A phenylalanine, surrounded by valines and leucines on neighbouring helices, lay at the heart of the binding site on a bacterial core-binding (CB) domain-containing protein. Charged and polar side chains bordered this hydrophobic patch.

The target sequence was: MAKPPKKLMEQVQDIIRLKHYSYSTEKTYISWIRRYIFFHDKRHPKDMGVDEVEAFLTHLAVQEKVSASTQNQAFNALLFLYREVLNIDLGQGINAKRAKTTRYH

The starting design, a minibinder of 91 residues, was: SPVSREALERSAETLREALEAARRGEISRMEALLQILLFRVQLRGSKAYSEETVRELLDLLERMRKAAKRGDFDEANRLQERFLERVRRGQ

Here is the predicted structure of the unmutated complex.
Amino acid sequence: MAKPPKKLMEQVQDIIRLKHYSYSTEKTYISWIRRYIFFHDKRHPKDMGVDEVEAFLTHLAVQEKVSASTQNQAFNALLFLYREVLNIDLGQGINAKRAKTTRYH
Amino acid sequence: SPVSREALERSAETLREALEAARRGEISRMEALLQILLFRVQLRGSKAYSEETVRELLDLLERMRKAAKRGDFDEANRLQERFLERVRRGQ
Repeated sequence: MAKPPKKLMEQVQDIIRLKHYSYSTEKTYISWIRRYIFFHDKRHPKDMGVDEVEAFLTHLAVQEKVSASTQNQAFNALLFLYREVLNIDLGQGINAKRAKTTRYH
Repeated sequence: SPVSREALERSAETLREALEAARRGEISRMEALLQILLFRVQLRGSKAYSEETVRELLDLLERMRKAAKRGDFDEANRLQERFLERVRRGQ
């Protein structure tokens, strides 16, 4: 029911396409990222970390009893999110500039 | 279904590679921590080892996690070597 912020999921899609992943991988990664966000009450992933990733993966393994292959698939989607999408958002680029100063010319 | 012994052995090799890459600065501390946590999840979802062996592996994983969190990848990799040996020995 809940949806992640539009800008984040648009960024995820843009980066997946920039990196030339398949349509199947795009749909799978977007699905896992949405499930992760929903599991944590629509918190933005940049405000979450390794504990939240572990809690979600543990829920998949223990409650939903998904296979190791499926756990790896979910993990790869979340690793992509943090390494490729959020590192761009949280690294030295645009977000670092906004965090230090917010001014326009 | 439960995570197989063979899946855990593959995951342990992936973890070894990740911790070596982190020591060389090729992946971030966060990525290394996530790889450690993935193995912990998969170990807890497995019936491949005795309770005593799971306890030993979990202890090694926690020590690896703490070393990685503080950036001590020399220690994390020493622990990982013991860990991989234990994973491969079984029981």

All structures, and all verdicts on whether an edit strengthened, weakened or maintained binding, came from computation rather than measurement.

At the start, the binder's second helix supplied most of the interface. Its Leu34, Gln35 and Leu38 gathered around that phenylalanine, target Phe75, with Met30, Leu37 and Val41 packing nearby. Binder Glu31 formed a salt bridge with target Arg83, binder Arg40 and Arg44 paired with target Glu54, and binder Gln42 hydrogen-bonded to target Asn72.

The first variant changed methionine 30 to tyrosine, leucine 34 to isoleucine, leucine 37 to arginine and glutamine 42 to methionine. It was expected to reduce affinity greatly, and no reliable bound structure emerged. Arginine may have suited the hydrophobic surface of target Val50 poorly, and methionine could not replace the amide that bonded to target Asn72, but the four effects could not be separated.

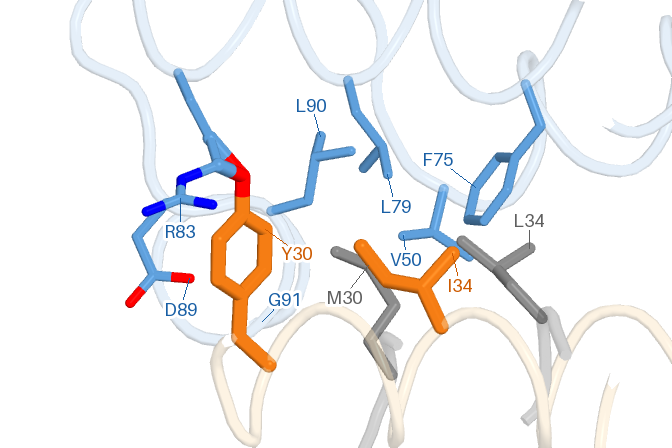
Leucine 34 to isoleucine and methionine 30 to tyrosine, with old side chains in gray, new ones in orange and target residues, including Val50, Phe75 and Leu79, in blue. Only one of the repeated predictions is pictured each time, with dashes for its possible hydrogen bonds; the discussion ignores those that don't recur across predictions.

Serine 1 to tyrosine, methionine 30 to tyrosine, glutamine 42 to tyrosine and arginine 44 to lysine were together expected to reduce affinity sharply. This variant could not be placed with confidence either. The original residues had met target Lys65, Tyr82, Asn72 and Glu54, respectively, so several separate contacts may have been disturbed at once.

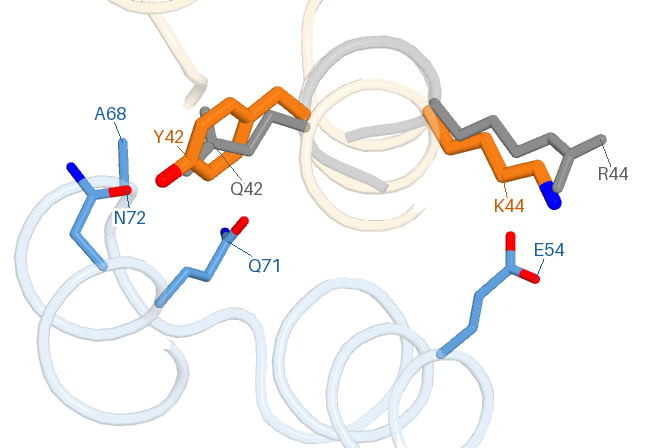
Glutamine 42 to tyrosine and arginine 44 to lysine, overlaid on the earlier pose near target Glu54, Gln71 and Asn72.

Made alone, methionine 30 to leucine was expected to reduce affinity. Both side chains rested against target Tyr82, so no lost contact explained the decline. The longer, more flexible methionine perhaps fitted the ring better.

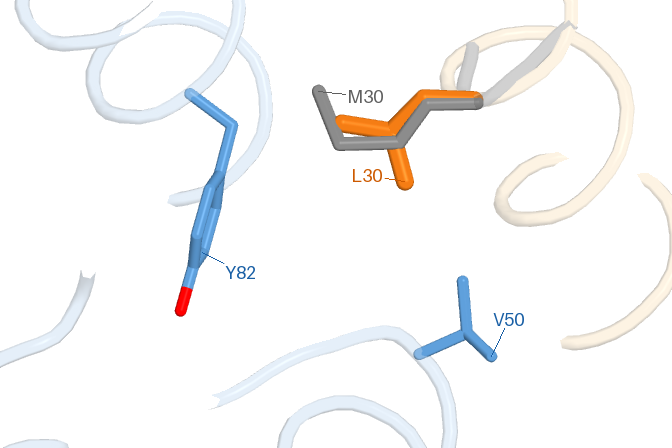
Methionine 30 to leucine near target Val50 and Tyr82, with the old binder overlaid on the new pose.

The next edit, leucine 33 to valine in the second helix, was expected to enhance affinity greatly. Leucine had only grazed target Val50, whereas valine packed against it and the binder shifted. A shorter side chain plausibly let the helix settle more snugly. This variant replaced the starting design as the running best.

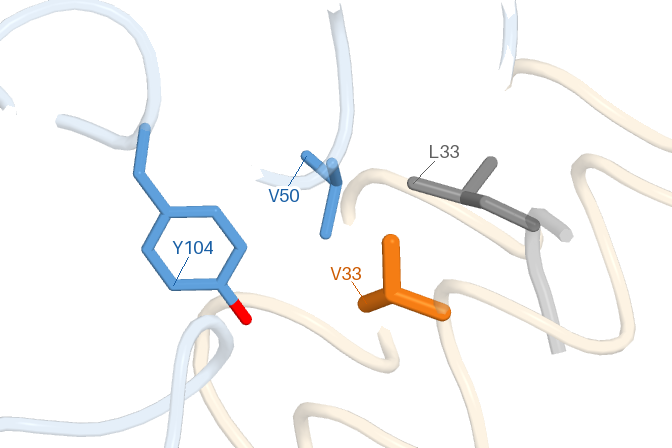
Leucine 33 to valine, with target Val50 and Tyr104.

A variant combining serine 28 to glutamate, methionine 30 to serine, arginine 40 to lysine and arginine 44 to threonine was expected to reduce affinity severely. The binder took a different pose, with loop position 28 still making no lasting contact. Binder Lys40 kept a salt bridge to target Glu54, but Thr44 traded its bridge for contacts with target Val50 and Gly91, and Ser30 lost target Tyr82. Either loss could have contributed.

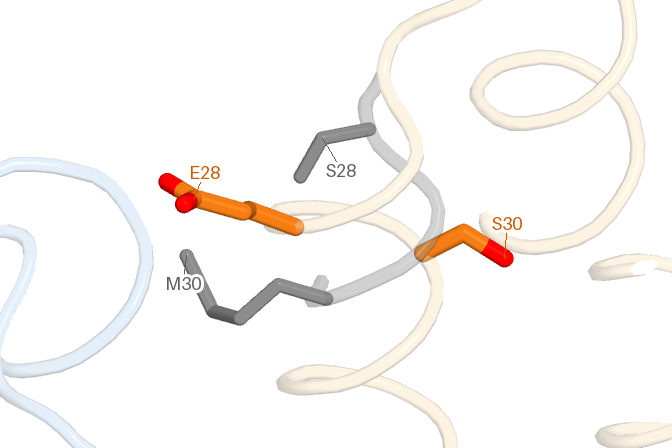
Methionine 30 to serine and serine 28 to glutamate, with the old binder overlaid on the new pose.

Serine 28 to glutamine, glutamine 35 to valine, leucine 38 to tyrosine and lysine 69 to histidine came next. The set was expected to reduce affinity greatly and gave no dependable pose. Binder positions 28 and 69 had contributed little contact, so suspicion fell on positions 35 and 38, both partners of target Phe75.

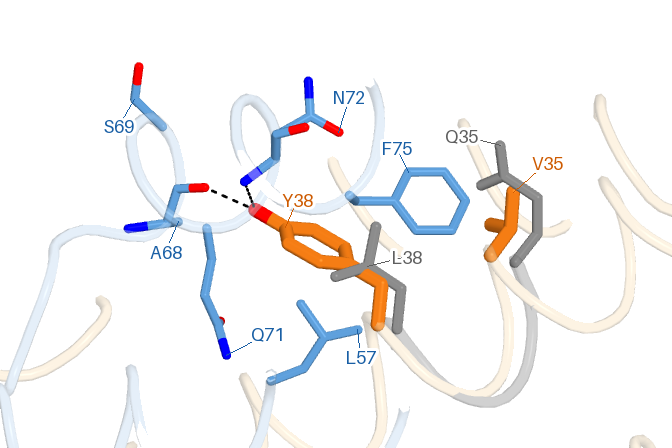
Leucine 38 to tyrosine and glutamine 35 to valine, near target Leu57, Asn72 and Phe75.

Changing arginine 29 to lysine, leucine 37 to arginine, leucine 38 to methionine and valine 41 to asparagine was also expected to reduce affinity steeply. The bound arrangement was uncertain. Binder Leu37 had covered target Val50, and binder Val41 had covered target Leu57 and Thr58. Their polar replacements would probably have been costly to bury.

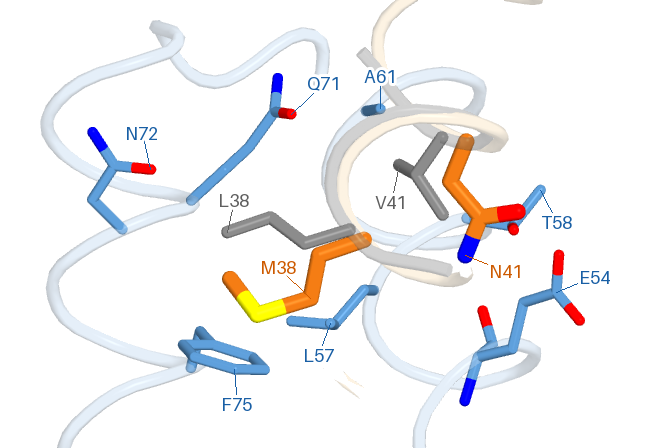
Valine 41 to asparagine and leucine 38 to methionine, overlaid on the earlier pose near target Leu57, Thr58 and Phe75.

By itself, arginine 29 to lysine was expected to leave affinity about the same. It exchanged a glancing contact with target Tyr104 for one with target Leu90 and was not retained. This suggested that the preceding loss had come from the other three edits.

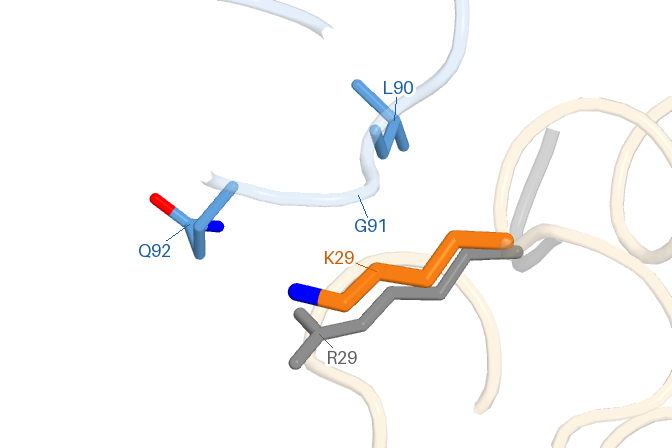
Arginine 29 to lysine, with target Leu90, Gly91 and Gln92.

Arginine 10 to glutamate, glutamine 35 to histidine, glycine 45 to valine and arginine 70 to alanine were jointly expected to enhance affinity. Binder positions 10 and 70, in the first and third helices, had no steady target contact before or after. His35 preserved the packing on target Phe75, now with a ring, while Val45 reached target Ala61 where glycine had offered no side chain. Binder Gln42 also gained a hydrogen bond to target Gln71. No edit could be credited individually, and all four joined Val33 in the running best.

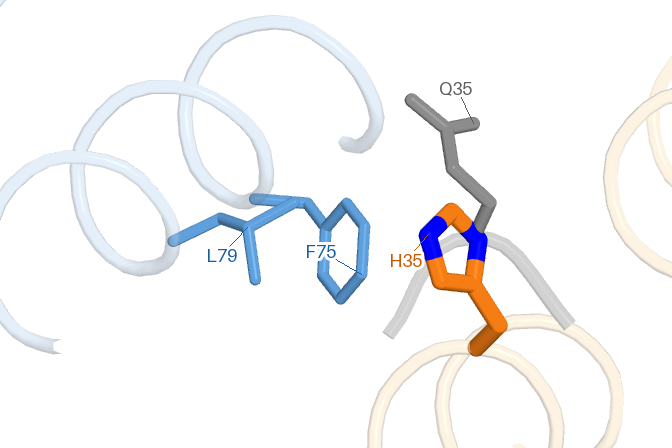
Glutamine 35 to histidine, with target Phe75 and Leu79.

On this background, histidine 35 to leucine was expected to reduce affinity. Leucine still touched target Phe75, but the binder moved and its Gln42 lost the bond to target Gln71. Histidine may therefore have helped to position the helix.

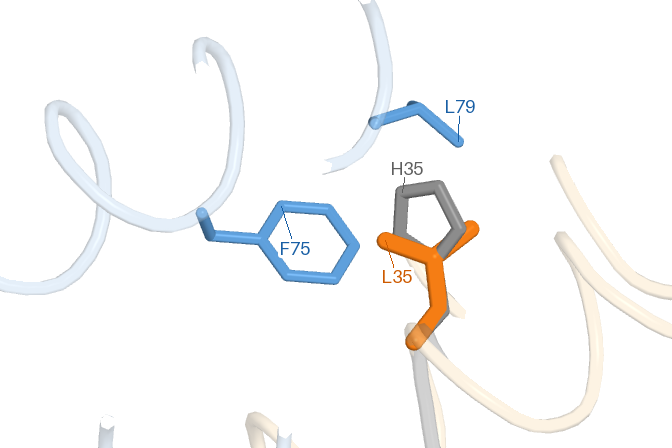
Histidine 35 to leucine, with target Phe75 and Leu79.

Leucine 37 to glutamate was likewise expected to reduce affinity. Leucine had spanned target Val50 and Glu54. In the shifted pose, glutamate gave up Val50 and brought its negative charge close to Glu54, probably adding repulsion to the loss of hydrophobic packing.

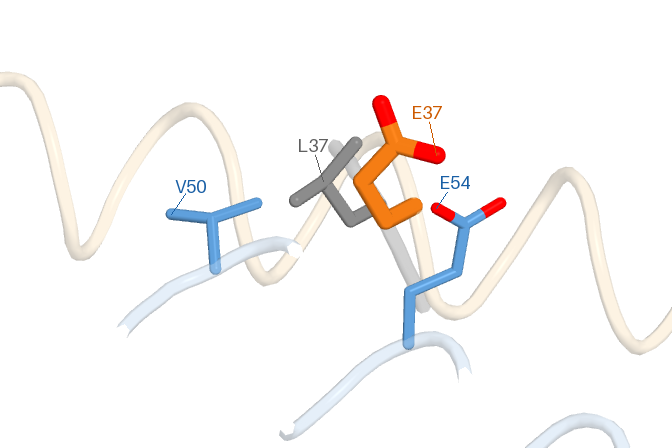
Leucine 37 to glutamate, with target Val50 and Glu54.

The edit of histidine 35 to aspartate was expected to reduce affinity greatly. With no trustworthy pose, the new contacts were unknown. A short carboxylate would presumably have paid heavily to shed water beside target Phe75.

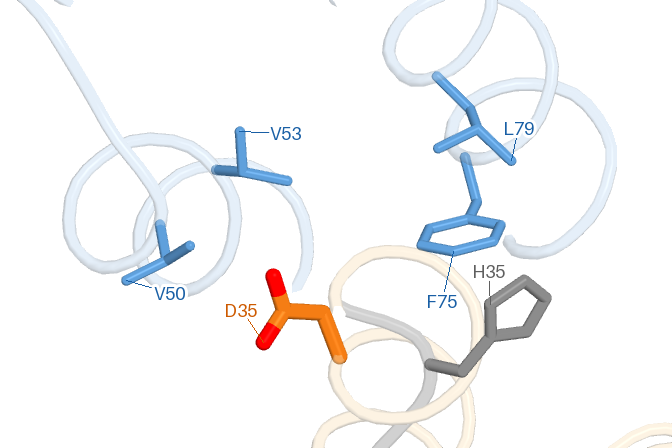
Histidine 35 to aspartate, overlaid on the earlier pose near target Val50, Val53, Phe75 and Leu79.

Another variant carried arginine 29 to serine, methionine 30 to glutamate, histidine 35 to phenylalanine and leucine 38 to tyrosine, and was expected to reduce affinity. Its new rings made broad contacts: Phe35 met target Phe75 and Leu79, while Tyr38 lay against target Leu57, Gln71 and Phe75 and hydrogen-bonded to Asn72. However, the binder shifted, its Gln42 lost both hydrogen bonds, and its Val3 left target Ala68. Binder position 30 exchanged target Tyr82 and Asp89 for Leu90, and position 29 lost its faint contacts. The local gains apparently did not repay these losses.

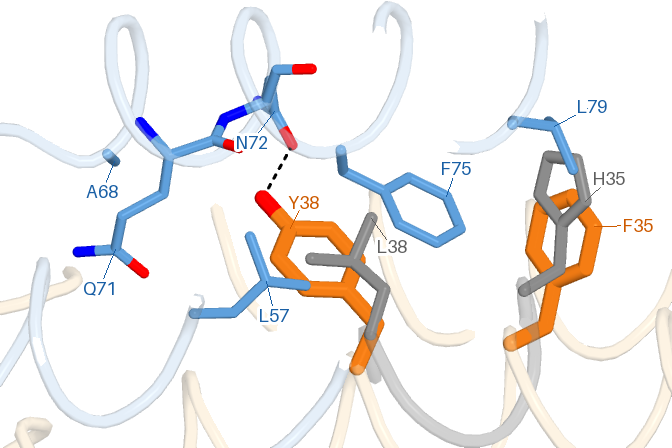
Leucine 38 to tyrosine and histidine 35 to phenylalanine, among target Leu57, Gln71, Asn72, Phe75 and Leu79.

Histidine 35 to valine was expected to reduce affinity as well. Like leucine, valine kept contact with target Phe75 while the pose moved, suggesting that hydrophobicity alone could not replace histidine's flat, polar ring.

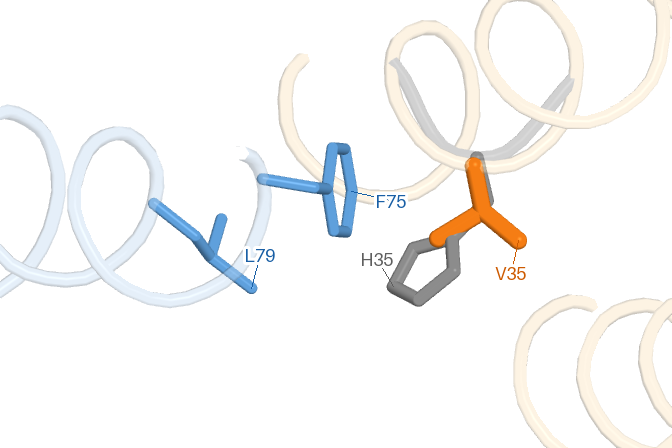
Histidine 35 to valine, with target Phe75 and Leu79.

Together, isoleucine 27 to methionine, arginine 29 to tyrosine, glutamate 31 to glutamine and leucine 37 to serine were expected to reduce affinity. Binder Met27 and Tyr29 made no lasting target contact. Gln31 stayed against target Leu79 and Arg83 without the salt bridge, and Ser37 hydrogen-bonded to target Glu54 but no longer reached Val50. The lost bridge and packing probably outweighed both that bond and a new contact between binder Arg44 and target Val62.

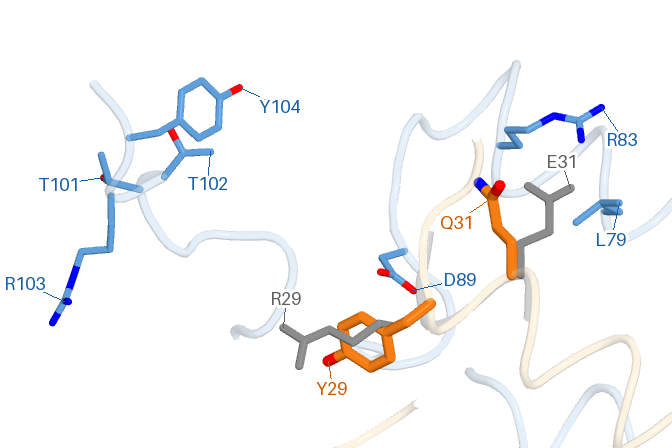
Glutamate 31 to glutamine and arginine 29 to tyrosine, near target Leu79, Arg83, Asp89 and Arg103.

Valine 3 to threonine, in the binder's opening loop, was expected to leave affinity essentially unchanged. The pose shifted and the contact with target Ala68 became marginal, suggesting that close packing there mattered little. The edit was not kept.

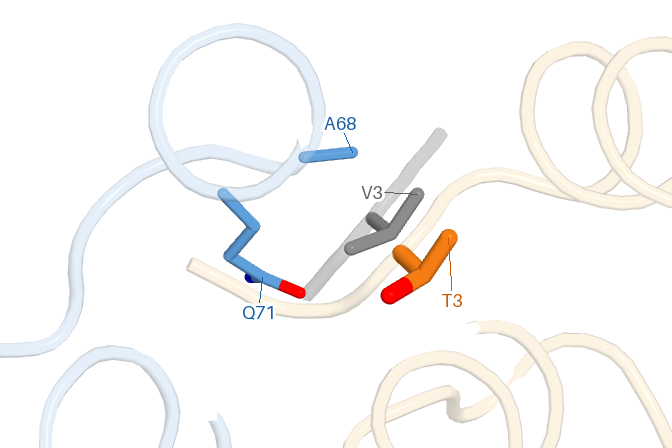
Valine 3 to threonine, with target Ala68 and Gln71.

The best design overall thus carried arginine 10 to glutamate, leucine 33 to valine, glutamine 35 to histidine, glycine 45 to valine and arginine 70 to alanine. These edits were expected to enhance affinity greatly over the start, and the interface was predicted with confidence.

Its sequence was: SPVSREALEESAETLREALEAARRGEISRMEAVLHILLFRVQLRVSKAYSEETVRELLDLLERMRKAAKAGDFDEANRLQERFLERVRRGQ

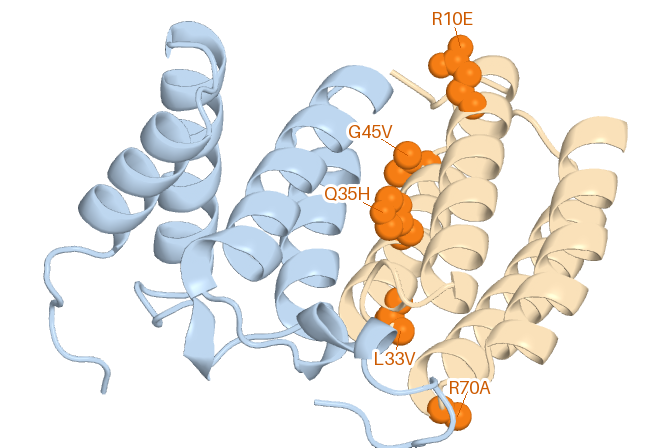
The final complex, with the target in pale blue, the binder in pale orange and side chains that differ from the start as orange spheres.

For this target, the predictions favored a helix with a closely fitted hydrophobic face. Binder Val33, Leu34 and Leu37 covered target Val50, binder Leu34, His35 and Leu38 surrounded target Phe75, and binder Val41 and Val45 continued over target Leu57, Thr58 and Ala61. Single edits gave the clearest preferences: compact valine over leucine at 33, flexible methionine over leucine at 30, histidine over aliphatic or acidic residues at 35, and leucine over glutamate at 37. The favored design also kept polar partners at the rim, with binder Glu31, Arg40 and Gln42 meeting target Arg83, Glu54 and the Gln71–Asn72 pair, although none was tested alone. The predictions argued against negative charge beside target Phe75 or Glu54 and, less directly, against polar residues at binder positions 37 and 41 or larger rings that gained contacts at the expense of existing hydrogen bonds.